A lone tyrosine stood among the leucines, alanines and valine of a mostly nonpolar patch of strands, next to a helix. This was the site offered to a nanobody by the target, a bacterial BON domain-containing protein. All structures and effects on binding described here came from computer prediction, not from experiments at the bench.

Target: MSQASARDHDRPRWYEIRVQGHLDPRWAPWFDGLSLTRDSDGTTTIHGLVPDQAALHGVLQRVRDVGLPLLAVARVEPDPPDGPTTDPR

Starting nanobody, numbered sequentially: QVQLVESGGGSVQAGGSLRLSCAASGNISSFLVMGWFRQAPGKEREGVAALFLPLGIAYYADSVKGRFTVSLDNAKNTVYLQMNSLKPEDTALYYCAAGVIFNLEQGFRPENYDYWGQGTQVTVSA

The two are predicted to dock like this:
Amino acid sequence: MSQASARDHDRPRWYEIRVQGHLDPRWAPWFDGLSLTRDSDGTTTIHGLVPDQAALHGVLQRVRDVGLPLLAVARVEPDPPDGPTTDPR
Amino acid sequence: QVQLVESGGGSVQAGGSLRLSCAASGNISSFLVMGWFRQAPGKEREGVAALFLPLGIAYYADSVKGRFTVSLDNAKNTVYLQMNSLKPEDTALYYCAAGVIFNLEQGFRPENYDYWGQGTQVTVSA
């Protein structure tokens, strides 16, 4: 077990990626099976489980390749309390 | 566990320049965004500049646009804030912050940043 892969940081994480414009949901295979949601404000949200940081960078690269402006990226299920509650209370 | 350490603050005359540094340690791979906030006495903390780390996309408050530049040195895990054409209104305690939420449309929401430095003072005299 390497130090770089501390147990909590290797797990898949849920991301939401929002871009300006509309993507046909048929692009979902391009995004590794992530879901695409067209929003009423003219944006598209690409969302789902991403296995690791390399996969996240790959998804972001594909967003860049599509050519739509990136508006937001969020990890929507934060790490377990190890970050905000690592202080022994 | 991540620690953020700011440096580079100081005093300058109006029109001058300063470069702030924010060195990150620990498991930096968990960040999506690093940015700079500032707080003047009697005012609320406000966002200054932010950088979306995976793609290097920079975002600025309107008040500093064209004068400040945020950048990353990946090799050193360090984010910089180059501040040019400084004004007395830029006087504040400057904080580095990092988080996992990057959003261009909603500005600089402190709630989106999980880690904060101790701050470095910038003072701009008339």

At the start, the nanobody's CDR3 ran along the target strand from L71 to R75, making backbone hydrogen bonds. CDR2 lay against target L60 and R64 on the helix, and CDR1 reached the tyrosine, Y15. Each mutant was compared with the baseline, the best design up to that point. All substitutions were in the nanobody.

The first mutant was N27Q+F52W+I57V+N103L. N27 had touched target H9, F52 target L60, L70 and V73, and N103 target A72, while I57 grazed target L70. Predicted affinity was far lower, and no reliable pose emerged. Tryptophan may have been too large for the space between helix and strand, though it was not tested alone.

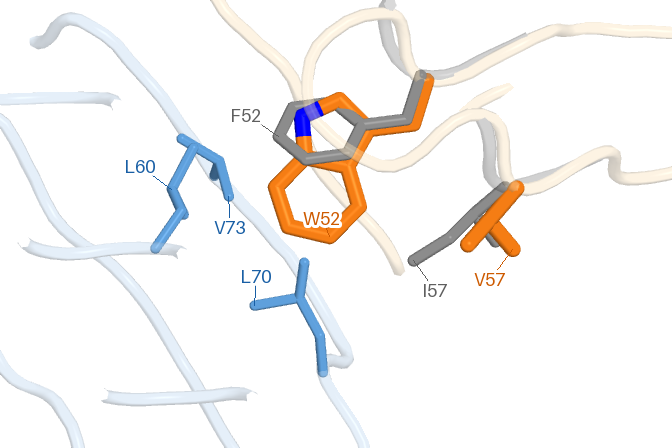
F52W and I57V by target L60, L70 and V73, with old side chains gray, new ones orange and target residues blue. Only one of the repeated predictions is pictured each time, with dashes for its possible hydrogen bonds; the discussion ignores those that don't recur across predictions.

In L32F+V100P+N103L+N112Y, L32 had rested on target Y15 and V73, V100 had shared a backbone hydrogen bond with target R75, and N103 had met target A72. N112 had no steady partner. The mutant came out far behind in the prediction, with no dependable placement. Proline lacks a backbone NH and could have disrupted the strand pairing.

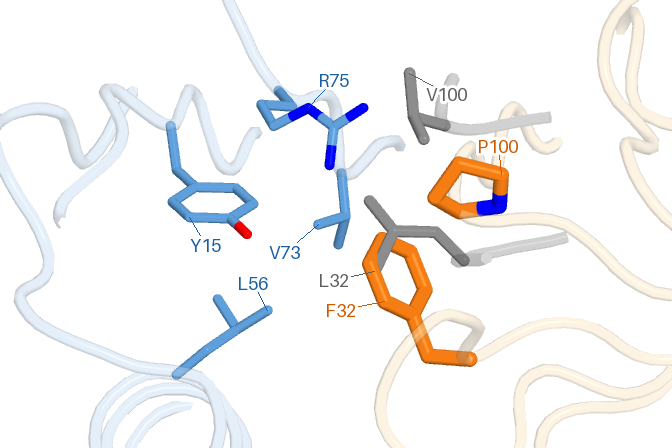
L32F and V100P with target Y15, L56, V73 and R75.

F102Y+L104W changed the CDR3 residues whose backbones bonded to target V73 and L71, respectively. The predicted loss was large, and the binding mode became uncertain. An added hydroxyl or a bulky indole may have fitted this nonpolar strand poorly.

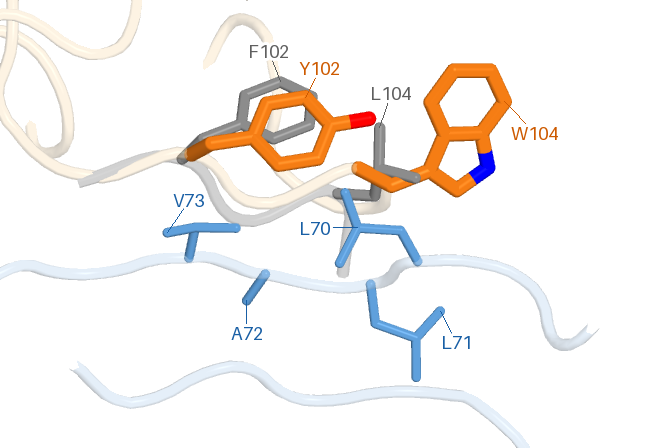
F102Y and L104W along target L70 to V73.

N27Y+L55R+V100Y+L104M altered all three loops, where N27 had met target H9, L55 target L60 and R64, V100 target R75, and L104 target L71. It was a much poorer predicted binder and had no trustworthy pose. One possible cause was the new positive charge beside target R64.

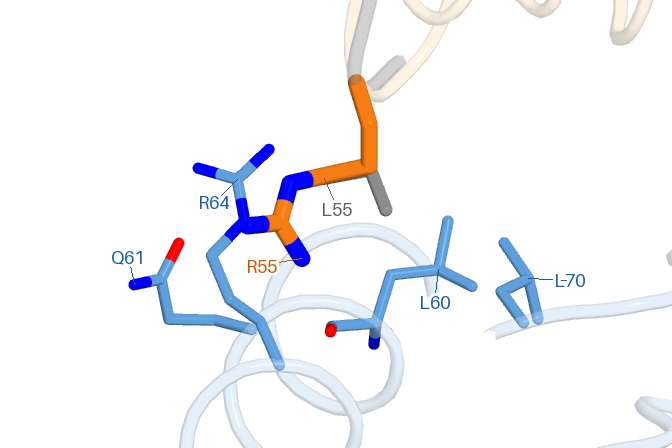
L55R near target L60, Q61, R64 and L70.

L55A+I101L trimmed the leucine lying on target L60 and R64 and reshaped the isoleucine on target A74. The modelled interaction got much weaker, leaving the pose unresolved. Alanine probably covered too little of the helix, and leucine lacks the beta branch that suits an extended backbone.

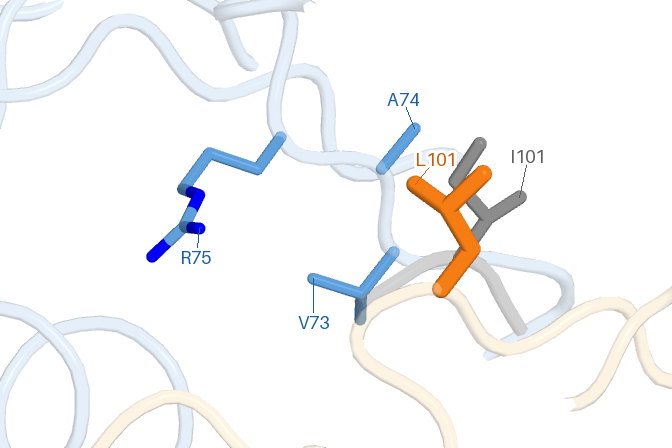
I101L beside target V73, A74 and R75.

A58P+G107I changed a CDR2 and a CDR3 residue, neither in steady contact with the target. This gave a predicted gain and became the baseline. The new residues stayed off the target too. F102 gained packing on target L71, while L32 left target Y15 and V100 lost its hold on target R75. Both substitutions restrict the backbone and might have steadied the loops, but the contacts offered no clear explanation.

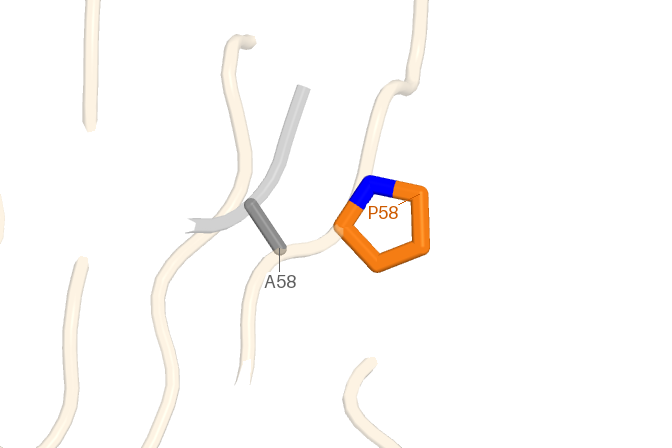
A58P, with no target residue close enough to draw.

Next came S29D+S30R+F102D+N103T. S29 had touched target A4 and hydrogen-bonded to target D8, and F102 had covered target L70 through V73. S30 had skimmed target Q53 and R75, and N103 target R18, L71 and A72. Predicted affinity fell steeply, and no credible pose remained. Aspartate at 102 would put a charge on a nonpolar surface, and at 29 it might repel target D8.

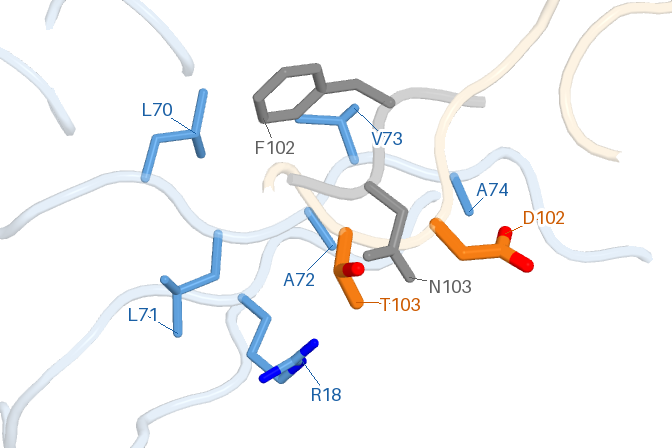
F102D and N103T with target R18 and L70 to A74.

F102L+L104F swapped the ring covering target L70 through V73 with the leucine on target L71. The result was a far poorer predicted binder with no settled position. Since the composition was unchanged, shape and placement seemed to matter beyond hydrophobicity.

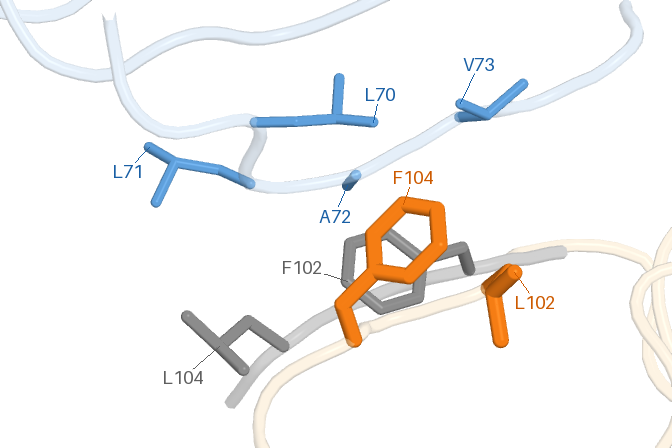
F102L and L104F against target L70 to V73.

F102R+L104Y replaced the same strand-binding pair. This mutant finished well behind in the prediction and adopted a different pose. R102 only brushed target G67, while Y104 lay on target L23, W27 and V66 to L68, hydrogen-bonding to W27 and G67. Arginine presumably suited the original nonpolar patch badly, and the new contacts did not compensate.

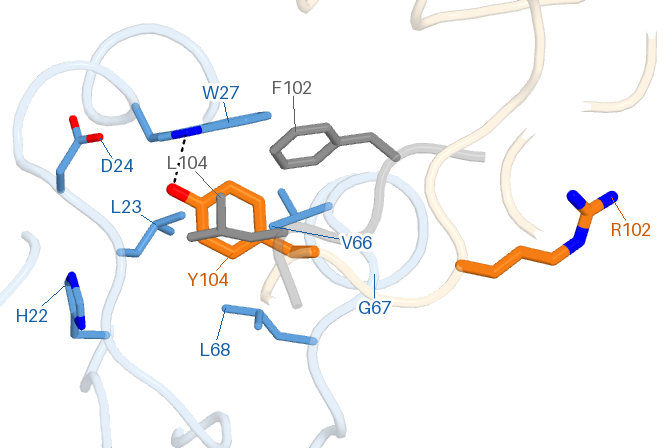
L104Y and F102R with target L23, W27, V66, G67 and L68.

In S30V+I101V, S30 had grazed target Q53 and R75, and I101 had sat on target A74. Predicted affinity was essentially unchanged, so the baseline stayed. V30 just reached target R75, and V101 still covered target A74, suggesting that a smaller beta-branched residue sufficed there.

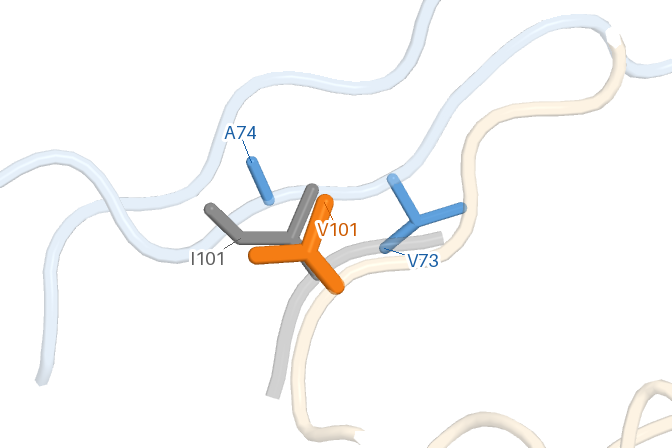
I101V next to target V73 and A74.

L55Y+Q106R replaced L55, by now only lightly touching target L60 and R64, and Q106, which had no lasting contact. The modelled interaction got stronger, and both substitutions were carried forward. Y55 packed against target L60, R64 and L70 and hydrogen-bonded to the backbone of L60 and R64. N27 and V100 regained target H9 and R75, while F52 lost target L60. Tyrosine's reach and hydroxyl plausibly helped, although R106, still off the target, could have acted indirectly.

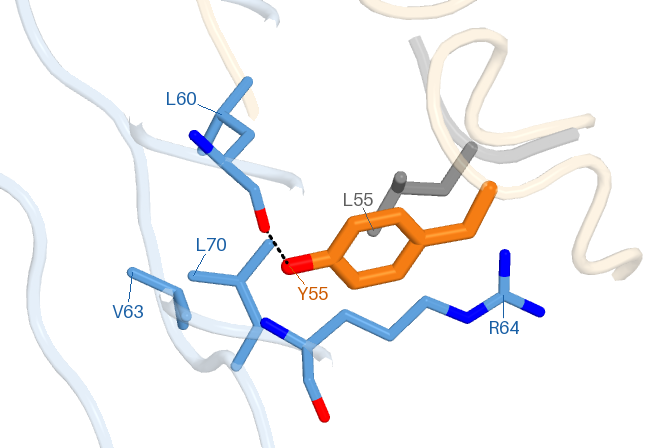
L55Y with target L60, V63, R64 and L70.

S30G+L32R changed CDR1, where S30 had brushed target H9 and Q53 and L32 had rested on target V73. A large predicted loss followed. In a different pose, G30 had no steady contact and R32 merely grazed target W30. The nonpolar surface around V73 was probably a poor home for a charge.

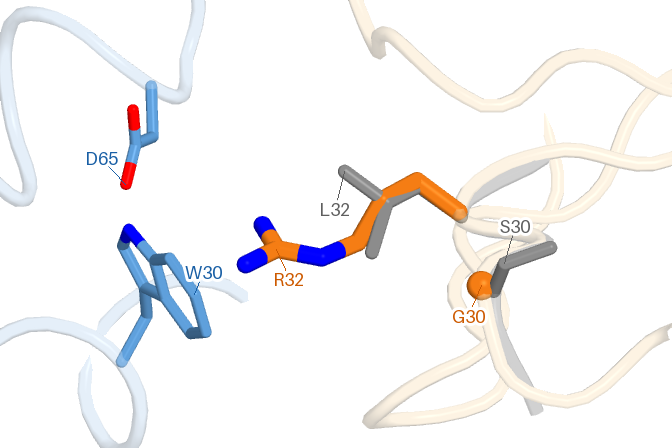
L32R and S30G with target W30 and D65.

Y55L+V100N removed the tyrosine bonded to the target helix and the valine lying on target R75. The mutant fell far behind in the prediction, and its pose shifted. L55 touched target L60, Q61 and R64, with a backbone hydrogen bond to R64, but N100 held no steady contact. Losing either the ring or the strand-favoring valine could have been responsible.

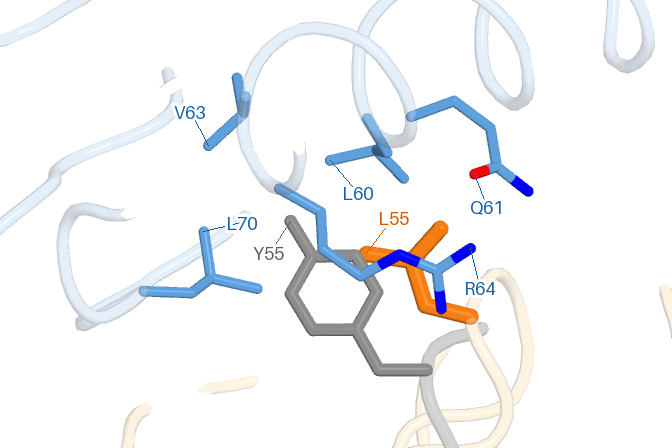
Y55L by target L60, Q61, V63, R64 and L70.

In L32F+Y55L+I57Y+N103L, L32 had touched target V73, Y55 had bonded to the helix, I57 had no steady partner, and N103 had skimmed target L71 and A72. This was a better predicted binder and became the baseline. F32 spread across target Y15, L56, V73 and A74. L55 lay on target L60, Q61 and R64, and F52 recovered target L60. Y57 only grazed target R64 and L70, and L103 target L71 and A72. The broader coverage by F32 was the likeliest benefit, though it was not isolated. L32F, Y55L and N103L had each appeared in much poorer predicted binders, so their effects presumably depended on, or were masked by, the accompanying substitutions.

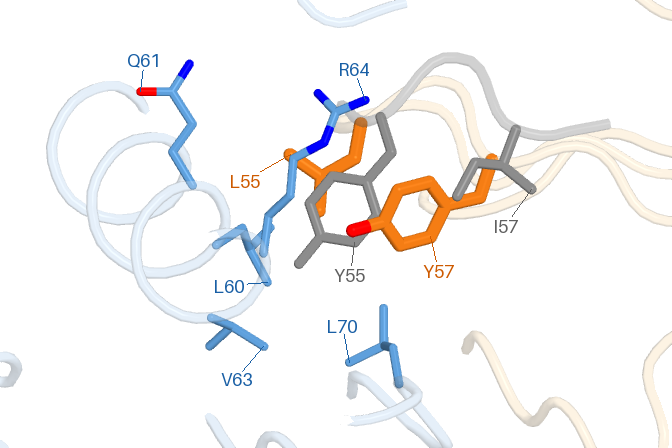
Y55L and I57Y near target L60, Q61, R64 and L70.

F32L+Y57I+P58A+I101V changed F32 in its patch beside target Y15, Y57 at the fringe of target R64 and L70, the noncontacting P58, and I101 on target A74. Predicted affinity was lower, and the pose moved. L32 kept only target V73, I57 and A58 had no steady contacts, and V101 stayed on target A74. Because I101V had been tolerated earlier, the other substitutions were likelier causes, particularly the loss of the ring at 32.

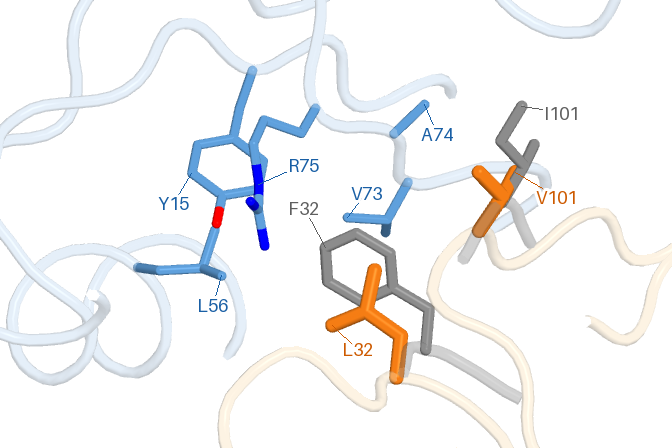
F32L and I101V with target Y15, L56 and V73 to R75.

In S29G+P54D+L55M+F102W, S29 had brushed target Q53, P54 and L55 had lain on the helix around target L60, and F102 had covered the strand. The modelled interaction weakened sharply, with no convincing pose. A charge against L60 or an oversized ring at 102 could each have spoiled the fit.

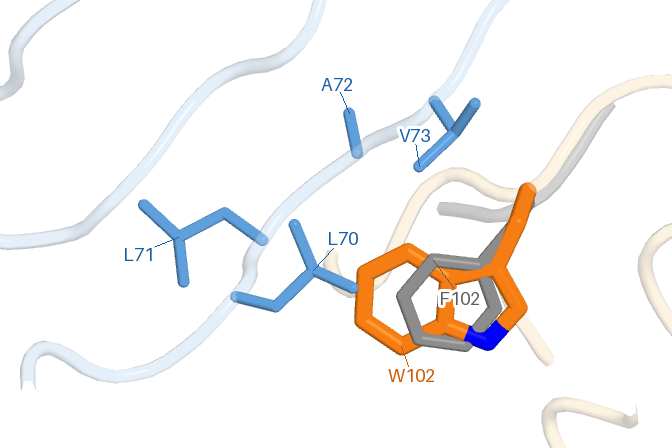
F102W over target L70 to V73.

F32L+L104P replaced the ring spanning target Y15, L56, V73 and A74 and the leucine whose backbone bonded to target L71. The predicted loss was severe, and the pose shifted. L32 now touched target V73 to R75, while P104 packed on target L70 and L71 without the hydrogen bond. Proline's missing NH probably broke that pairing, adding to any cost of the smaller residue at 32.

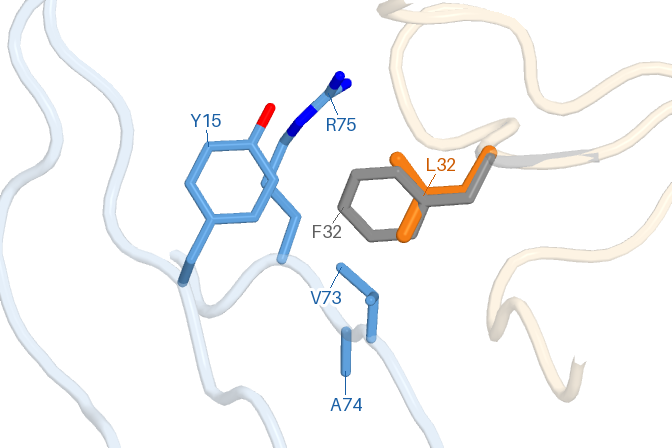
F32L beside target Y15, V73, A74 and R75.

S29L+F102I changed the serine grazing target Q53 and the phenylalanine across target L70 through V73. It came out far behind in the prediction and could not be placed reliably. Isoleucine likely could not reproduce the ring's broad, flat contact.

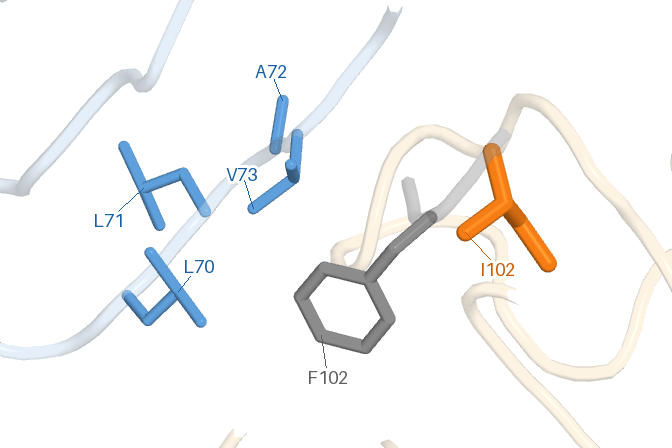
F102I against target L70 to V73.

The best design overall was therefore the baseline set by L32F+Y55L+I57Y+N103L. It differed from the start by L32F+I57Y+A58P+N103L+Q106R+G107I and was a far better predicted binder, with a confidently modelled interface.

Final nanobody: QVQLVESGGGSVQAGGSLRLSCAASGNISSFFVMGWFRQAPGKEREGVAALFLPLGYPYYADSVKGRFTVSLDNAKNTVYLQMNSLKPEDTALYYCAAGVIFLLERIFRPENYDYWGQGTQVTVSA

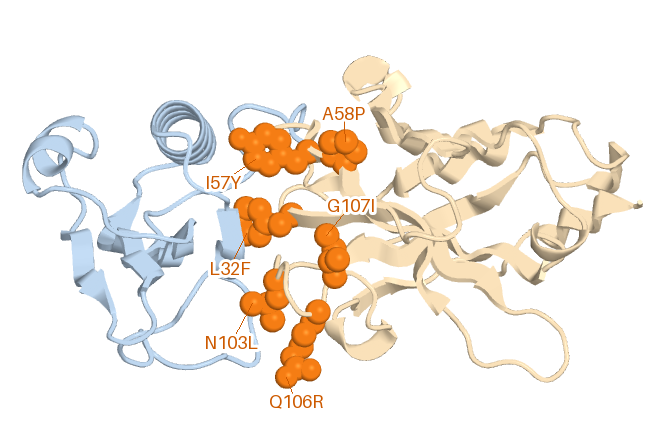
The final complex, with the target pale blue, the nanobody pale orange and side chains that differ from the start as orange spheres.

In this model, nanobody I28, M34, L53, L72, N74 and N77 also gathered around target M1, though no mutant tested those positions.

The predictions favored a binder that paired its backbone with the target strand at L71 and V73 and covered the adjacent surface with well-fitted nonpolar side chains. In CDR3, that meant phenylalanine at 102, leucine at 104, and isoleucine or valine at 101. Every mutant that altered 102 or 104 was a much poorer predicted binder, although each carried more than one substitution. Phenylalanine was favored at 32 to span target Y15, L56, V73 and A74. Around target L60 and R64, the preferred arrangement was nanobody F52 and P54, with leucine or tyrosine at 55. The predictions argued against charges at 32, 54, 55 or 102, proline at 100 or 104, and tryptophan at 52, 102 or 104.